# A Nanobody Against a DUF2442 Protein: Reading an Interface Side Chain by Side Chain

How does a binder hold a surface that is oily in one place and acidic in the next? The target, a DUF2442 domain-containing protein from an unclassified Flavobacterium, poses that problem: nonpolar and aromatic side chains from its helices and strands lie close to several acids. A binder has to cover the first and satisfy the second.

Target sequence: MLLKVNKILGISAFAVLCEMNNGAKRKIEILPLLTNHKHLKGIEKLKIKSVFNQVSIGLMGELYWKNIIISKSAEILDYDISPEFIYYNGVPID

Starting binder, a 121-residue nanobody: QVQLVESGGGLVQAGDSLRLSCAASGLTINNYIMGWFRQAPGREREFVASIFPYSGRTYGTDSVKGRFAISRDNAKNTMYLQMNSLKPEDTAVYYCAAKPLVGISRVYLYWGQGTQVTVSS

Folding the sequences together gives this model.
Amino acid sequence: MLLKVNKILGISAFAVLCEMNNGAKRKIEILPLLTNHKHLKGIEKLKIKSVFNQVSIGLMGELYWKNIIISKSAEILDYDISPEFIYYNGVPID
Amino acid sequence: QVQLVESGGGLVQAGDSLRLSCAASGLTINNYIMGWFRQAPGREREFVASIFPYSGRTYGTDSVKGRFAISRDNAKNTMYLQMNSLKPEDTAVYYCAAKPLVGISRVYLYWGQGTQVTVSS
Repeated sequence: MLLKVNKILGISAFAVLCEMNNGAKRKIEILPLLTNHKHLKGIEKLKIKSVFNQVSIGLMGELYWKNIIISKSAEILDYDISPEFIYYNGVPID
Repeated sequence: QVQLVESGGGLVQAGDSLRLSCAASGLTINNYIMGWFRQAPGREREFVASIFPYSGRTYGTDSVKGRFAISRDNAKNTMYLQMNSLKPEDTAVYYCAAKPLVGISRVYLYWGQGTQVTVSS
């Protein structure tokens, strides 16, 4: 079974609390991830609370934020986190 | 700079085996969904197999199930495709590809240049 985020349990302090489709619960902290993505134009939008709170679950069970990244060709792209990353790198809360 | 380099292709007879390698630099394969794709002349590129980071869970298209096995060696930062019981229909250029777990768009972003596999009857 492919891992998917089933449900966002909550959002706090730039973290997302997730229930996975295998029953596991994970807290994923977003600010540390931004350190590795400083080169992505637009990434600082995720530090705006109202923007951060718009996180959604995509069709493949990923977490994503719409219209965050600006590509070199000026295309507007989403920022996303795969379920595998959330499960293996998130903090267990179950 | 990300670079994926395939090797191990060649000309073989039906029923033979080959092992393809994909050496990665500029990324850590255990942080990506790694995949093999193939493209036969006059056909669209098609998915063959993938391996997921951490768990190492694998998926393969129906036409290769039981014959092809995808694997990886995280220490060598290299992915493999073991191809057994090869058929002329497996003739194609084989590509390795990487899809990020975090960040940009939900597609395979990085591609190798491909390695030719030719299976004669």

Binder residues are numbered sequentially along the chain shown, not by an antibody scheme. The target's oily side includes L33, I81 and F85; its acids include D78, D80 and E84. The binder's CDR2 leans towards E84 and Y88, while its CDR3 runs past D80, S82 and F85.

Everything here is computed: a structure prediction model supplies both the poses and the verdicts, and no assay has checked them. Each variant is compared with the reference, the best design so far, which at first is the starting binder.

## CDR2 Residue 54 and the Middle of CDR3

Problem: Does Y54F + G103L make this binder a better binder?

Solution: No, a worse one, by prediction; the reference stays. In the reference, Y54 in CDR2 packs against target E84 and Y88 and hydrogen-bonds to N89, while G103 in CDR3 pairs backbone to backbone with D80. The variant gets no reliable pose, so its new contacts are unknown. One inference is that leucine's bulk is unwelcome where glycine had no side chain.

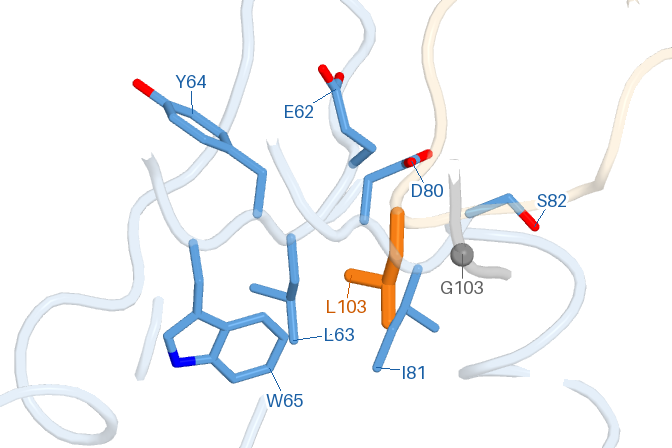
Close-up of G103L laid onto the earlier design's pose, with the old side chain gray, the new one orange and target residues, including D80, I81 and S82, blue. Dashes in these pictures mark polar contacts in a single prediction; the discussion ignores those that don't recur across predictions.

Problem: Does Y54H + V102A make the binder–target association less stable?

Solution: Yes, the association is predicted to become less stable, and the reference stays. V102, in CDR3, packs on target H37, Y79, I81 and F85; Y54 has the contacts just described. The model places neither replacement with confidence. Alanine is smaller than valine and probably covers less of that surface, but the pair leaves histidine's share open.

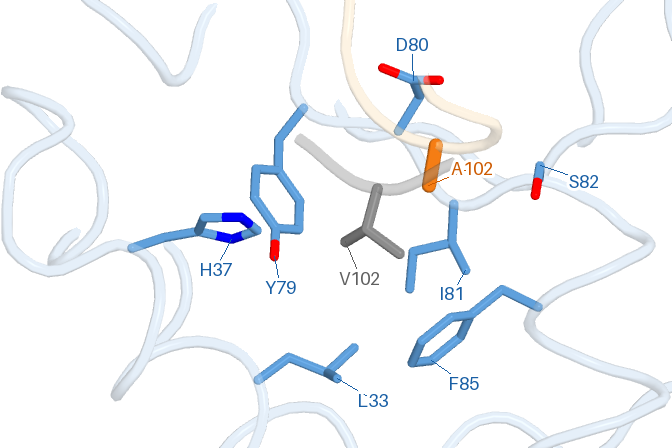
Close-up of V102A laid onto the earlier design's pose, with target residues including H37, Y79, I81 and F85.

Problem: Does G103H + I104H undermine what the reference already does well against the target?

Solution: Yes, it is predicted to undermine it, so the reference is unchanged. G103 has its backbone pairing with D80, and neighbouring I104 makes only slight contact with L77, D78 and D80. No trustworthy pose shows what the histidines do. Both are polar, and one puts a large ring where there was no side chain; that may disturb this stretch.

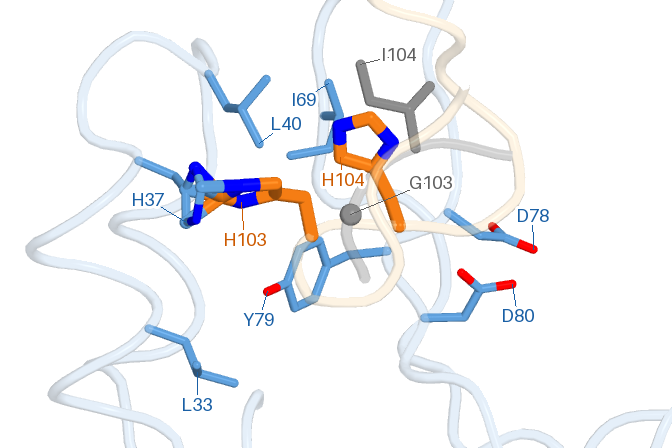
Close-up of G103H and I104H, with target residues including L77's neighbours D78, Y79 and D80.

Problem: Is Y59H + V102L an upgrade over the reference for binding?

Solution: No, it's a predicted downgrade, and the reference stays. Y59, in CDR2, packs on target L2, and V102 sits against H37, Y79, I81 and F85. The new pose is uncertain. Leucine is nonpolar and larger than valine, so lost oiliness can't be the reason at 102; the contacts leave this result unexplained.

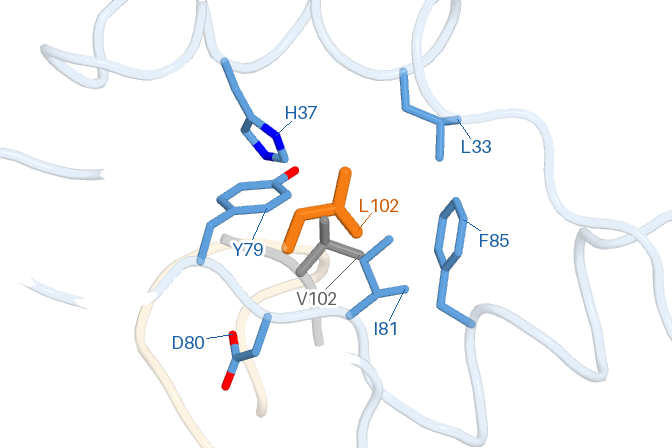
Close-up of V102L, with target residues including L33, H37, I81 and F85.

Problem: How does G103S + S105Q change affinity for the target?

Solution: It probably lowers it, on the model's evidence, and the reference stays. G103 pairs with D80 through its backbone; S105, two residues on, only grazes D80. The model commits to no clear placement for either new side chain. Serine is small, but still larger than glycine, and glutamine is longer than serine, so crowding near D80 is a possible reason.

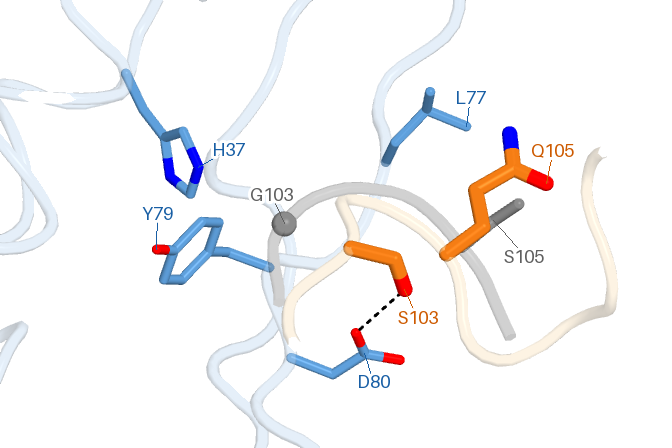
Close-up of G103S and S105Q, with target residues H37, L77, Y79 and D80.

## The CDR2 Tip and the CDR3 Turn at D80

Problem: Does P53G + S55I make this binder a better binder?

Solution: No, the prediction is a worse one, and the reference stays. Both residues sit at the tip of CDR2: P53 lightly touches target E84, and S55 packs on Y88. The variant's pose can't be relied on. Isoleucine is bulkier than serine and may crowd Y88, though the loss of proline is not separated from it.

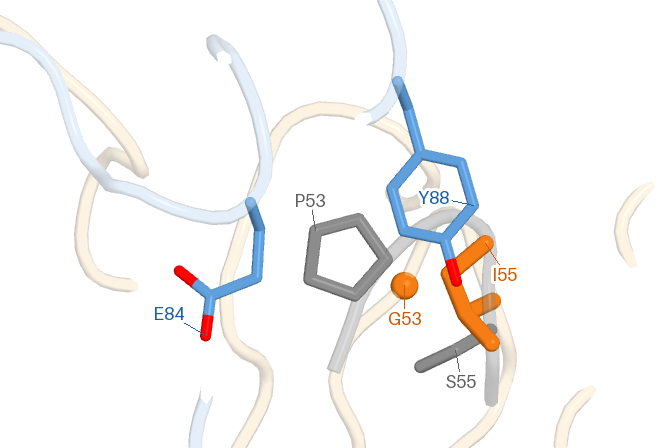
Close-up of P53G and S55I laid onto the earlier design's pose, with target residues E84 and Y88.

Problem: Does S105T + L109E make the association less stable?

Solution: No, it is predicted to become far more stable, and this variant is the new reference. S105 had only grazed D80. T105 now packs on D80 and hydrogen-bonds to it through both backbone and side chain. Residue 109, late in CDR3, has no steady target contact before or after, and Y59 loses its packing on L2. Threonine's extra bulk over serine may help it settle against D80, but the pair doesn't isolate that effect.

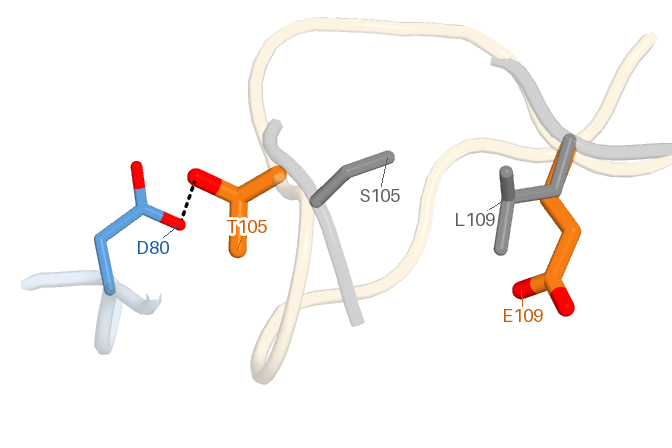
Close-up of S105T and L109E, the old binder laid onto the new pose, with target residue D80.

Problem: Does I29F + Y54H undermine what the reference already does well?

Solution: No, it is predicted to build on it, and it becomes the reference. H54 keeps the packing on E84 and Y88 and the hydrogen bond to N89, and adds a backbone hydrogen bond to E84. S55 gains backbone and side-chain hydrogen bonds to E84, plus packing on Y88. Residue 29, in CDR1, shows no steady contact either way. Histidine is polar and suits an acidic neighbour, a plausible reason. It also appeared in the weaker pair with V102A, so its effect may depend on its company.

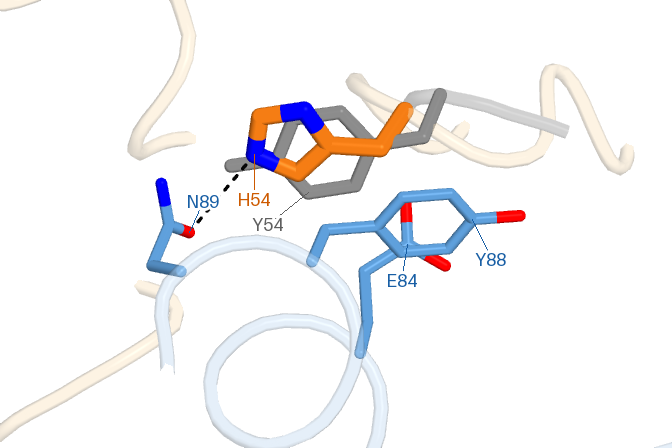
Close-up of Y54H, with target residues E84, Y88 and N89.

Problem: Is P53V + T105S an upgrade over the reference?

Solution: No, it's a large predicted downgrade, and the reference stays. V53 loses proline's packing on E84. S105 keeps a side-chain hydrogen bond to D80, but its backbone pairing and packing move to D78. H54 also loses its contacts with E84 and N89. New salt bridges, R57 to E84 and K99 to D80, don't rescue the prediction. Serine is smaller than threonine, which may explain the looser hold on D80.

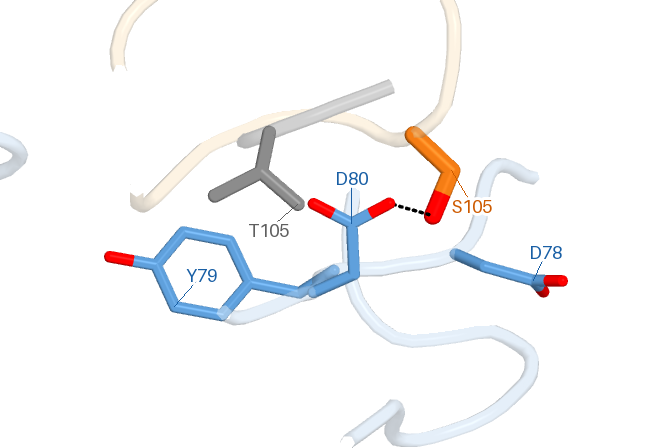
Close-up of T105S, the old binder laid onto the new pose, with target residues D78, Y79 and D80.

## The Patch Facing Residue 102 and the CDR2 Edge

Problem: How does Y59E + V102F change affinity for the target?

Solution: It probably raises it, according to the model, and the variant becomes the reference. V102 packed on H37, Y79, I81 and F85, with a backbone hydrogen bond to H37. F102 gives up that bond and Y79 but reaches L33 and N36 while keeping H37, I81 and F85. Y59 barely met L2, and E59 has no steady contact. L101 also loses its packing on S82. The larger aromatic ring probably covers the oily patch better, though E59 came with it.

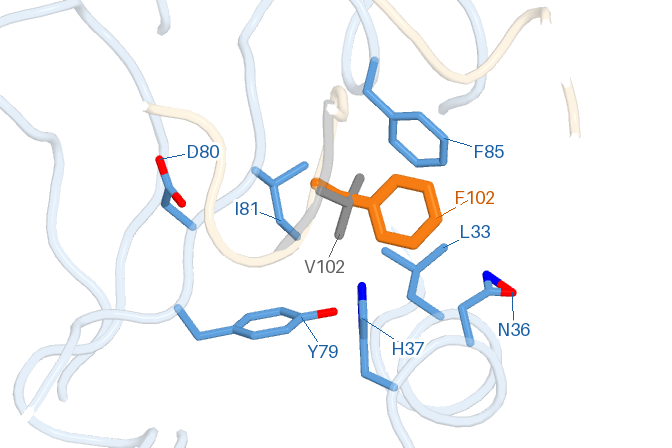
Close-up of V102F, with target residues including L33, N36, H37, I81 and F85.

Problem: Does S55R + F102Y make this binder a better binder?

Solution: No, a worse one is predicted, and the reference stays. S55 gives up two hydrogen bonds to E84; R55 instead hydrogen-bonds to Y88 and packs on it. Y102 keeps most of phenylalanine's packing and adds a hydrogen bond to N36. Elsewhere R57 gains a salt bridge with E84, while P53 and H54 lose their contacts there. Arginine is far larger than serine, so it may displace the neat fit at E84.

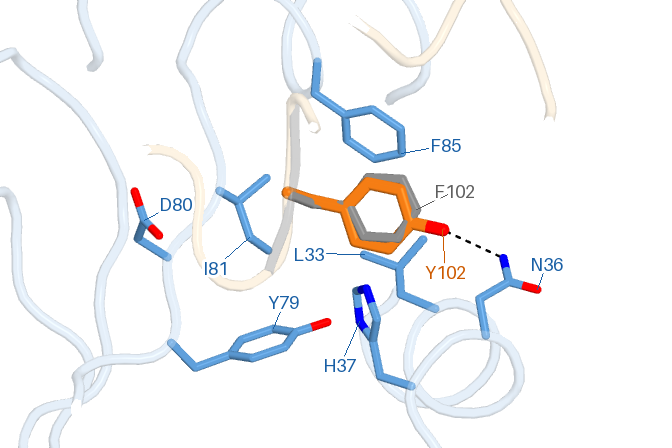
Close-up of F102Y, with target residues including L33, N36, H37, I81 and F85.

Problem: Does E59Y + I104P make the association less stable?

Solution: Yes, far less stable by prediction, and the reference stays. Y59 regains only a slight touch on L2. I104 had light contact with L40, I69, L77, D78 and D80; P104 packs on L40 alone. P53 loses E84, and T105 loses its backbone hydrogen bond to D80. Proline is smaller than isoleucine and may cover too little here, but the two mutations are not separated.

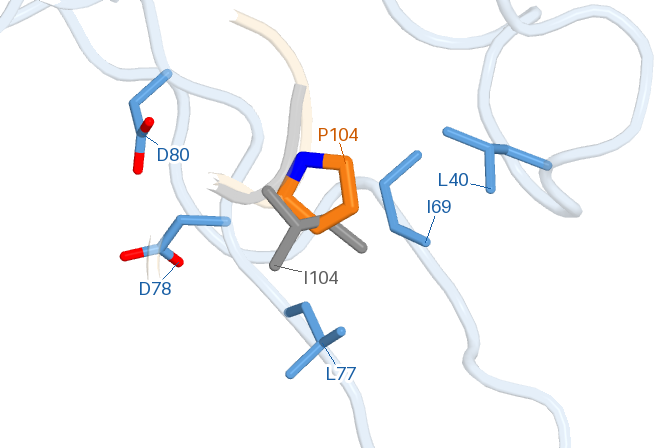
Close-up of I104P, with target residues L40, I69, L77, D78 and D80.

Problem: Does N31F + F52Y undermine what the reference does well?

Solution: No, it keeps pace in the prediction, and the reference is retained. F31, in CDR1, packs on target F85, which N31 barely met. Y52 packs on E84 just as F52 did. F102 gains a backbone hydrogen bond to H37 and I104 packs on I69, but P53 loses E84. The gains and the loss may simply offset.

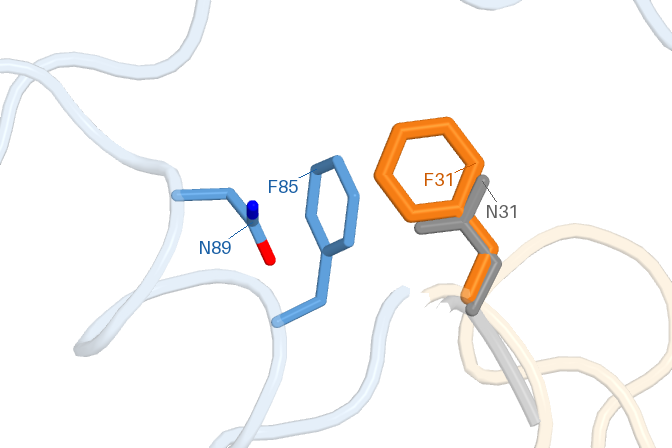
Close-up of N31F, with target residues F85 and N89.

## Residues 101 to 105 and Their CDR2 Partners

Problem: Is R57K + L101Y an upgrade over the reference?

Solution: No, it's a large predicted downgrade, and the reference stays. R57 packs on target L2. L101 hydrogen-bonds to S82 through its backbone and packs on E84 and F85. The variant's arrangement is unclear. Lysine keeps arginine's positive charge, whereas tyrosine is much bulkier than leucine, so a poor fit at 101 is one possible reason.

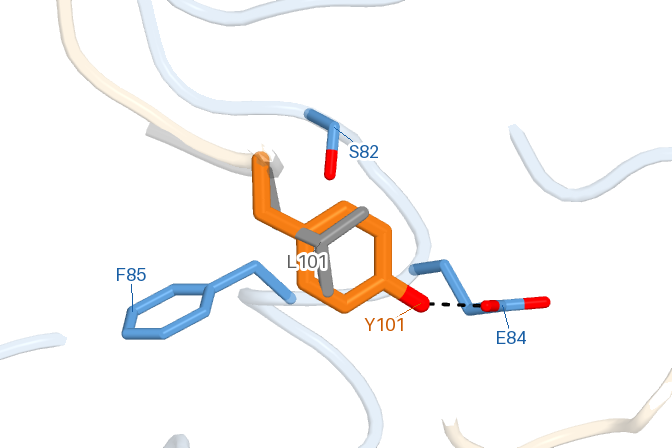
Close-up of L101Y, with target residues S82, E84 and F85.

Problem: How does H54L + F102S change affinity for the target?

Solution: It probably lowers it, and by a lot in the model's view; the reference stays. H54 has its backbone hydrogen bond to E84 and packs on E84 and Y88, while F102 covers L33, N36, H37, I81 and F85. No firm pose emerges for the replacements. Serine is small and polar, so it probably leaves that oily patch uncovered.

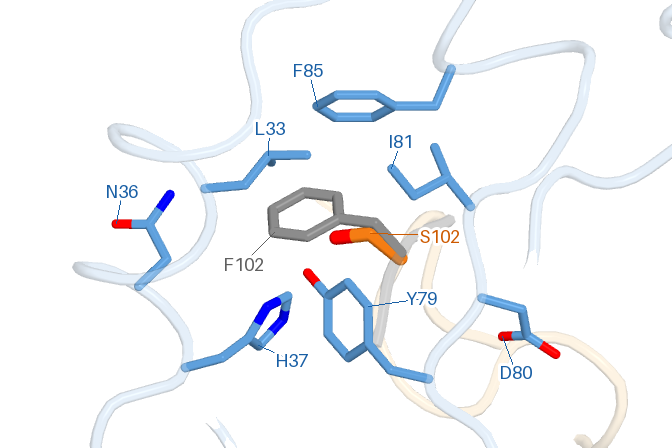
Close-up of F102S, with target residues including L33, N36, H37, I81 and F85.

Problem: Does L101Q + T105Y make this binder a better binder?

Solution: No, a far worse one, by prediction, and the reference stays. Q101 still hydrogen-bonds to S82 and packs on F85, but drops E84. Y105 keeps the backbone hydrogen bond to D80 and packs on D80 and S82, yet loses the side-chain bond. R106 gains a salt bridge with D80, while P53 and H54 lose contacts with E84. Glutamine is polar where leucine was oily, which may weaken the fit beside F85.

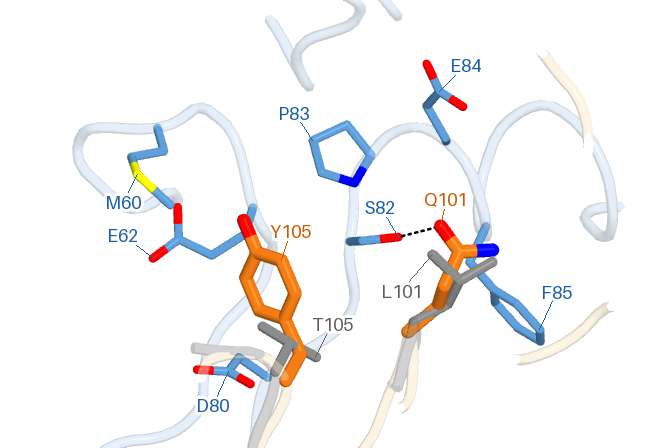
Close-up of L101Q and T105Y, with target residues including D80, S82, E84 and F85.

Problem: Does F52A + T105H make the association less stable?

Solution: Yes, far less stable in the prediction, and the reference stays. F52 packs on E84, and T105 holds D80 by packing and by backbone and side-chain hydrogen bonds. The model can't place the new residues dependably. Alanine is much smaller than phenylalanine and probably can't replace its packing, but histidine at 105 may matter as much.

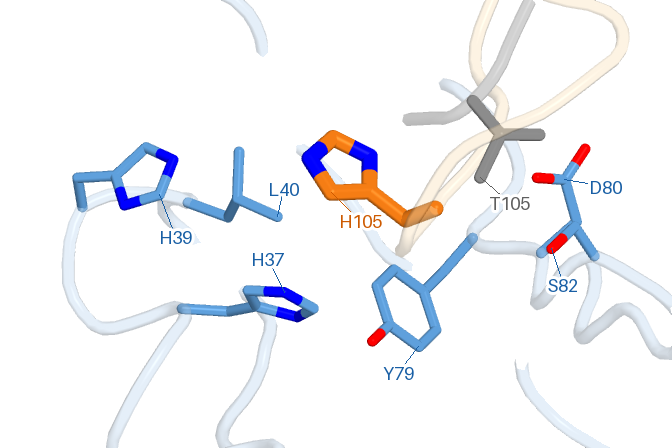
Close-up of T105H, with target residues including H37, Y79, D80 and S82.

## The Design That Stands

The overall best is the variant that introduced Y59E + V102F, which also carries S105T, L109E, I29F and Y54H. It is predicted to be far better than the starting binder, with a confident modelled interface.

Final binder sequence: QVQLVESGGGLVQAGDSLRLSCAASGLTFNNYIMGWFRQAPGREREFVASIFPHSGRTEGTDSVKGRFAISRDNAKNTMYLQMNSLKPEDTAVYYCAAKPLFGITRVYEYWGQGTQVTVSS

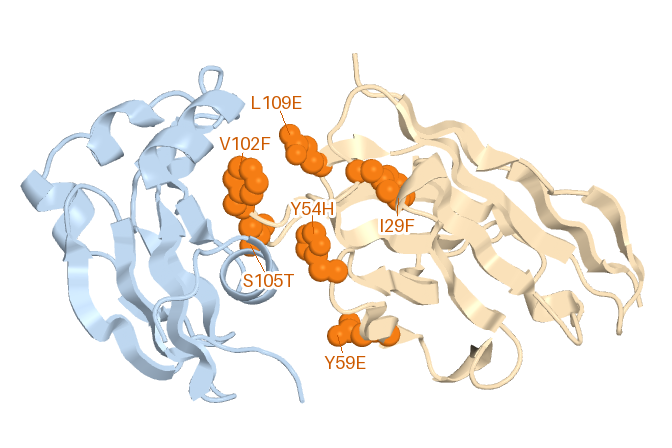
The whole final complex, target pale blue and binder pale orange, with the side chains that differ from the start as orange spheres.

## What This Target Wants from a Binder

The predictions favor a CDR3 that alternates oily cover with polar grip. Position 102 wants a large, nonpolar aromatic: phenylalanine arrived with a gain, while alanine, leucine, tyrosine and serine all came in weaker variants. At 101, leucine serves F85 and E84 while its backbone holds S82; tyrosine and glutamine both accompanied large losses. Glycine looks best kept at 103, where leucine, histidine and serine all fared worse. At 105, threonine is favored against D80 over serine, glutamine, tyrosine and histidine.

CDR2 should gather around E84 and Y88. The predictions favor histidine at 54, small serine at 55 and proline at 53. Position 52 seems to need an aromatic: tyrosine kept pace, whereas alanine sat in a far weaker pair.

Avoid bulk at 103, small or polar side chains at 102, and trust in new salt bridges alone, since several appeared in variants that lost ground. Every variant changed two residues at once, so these are leanings for single positions, not proofs. The roles of F29, E59 and E109, which show no steady contact, remain open.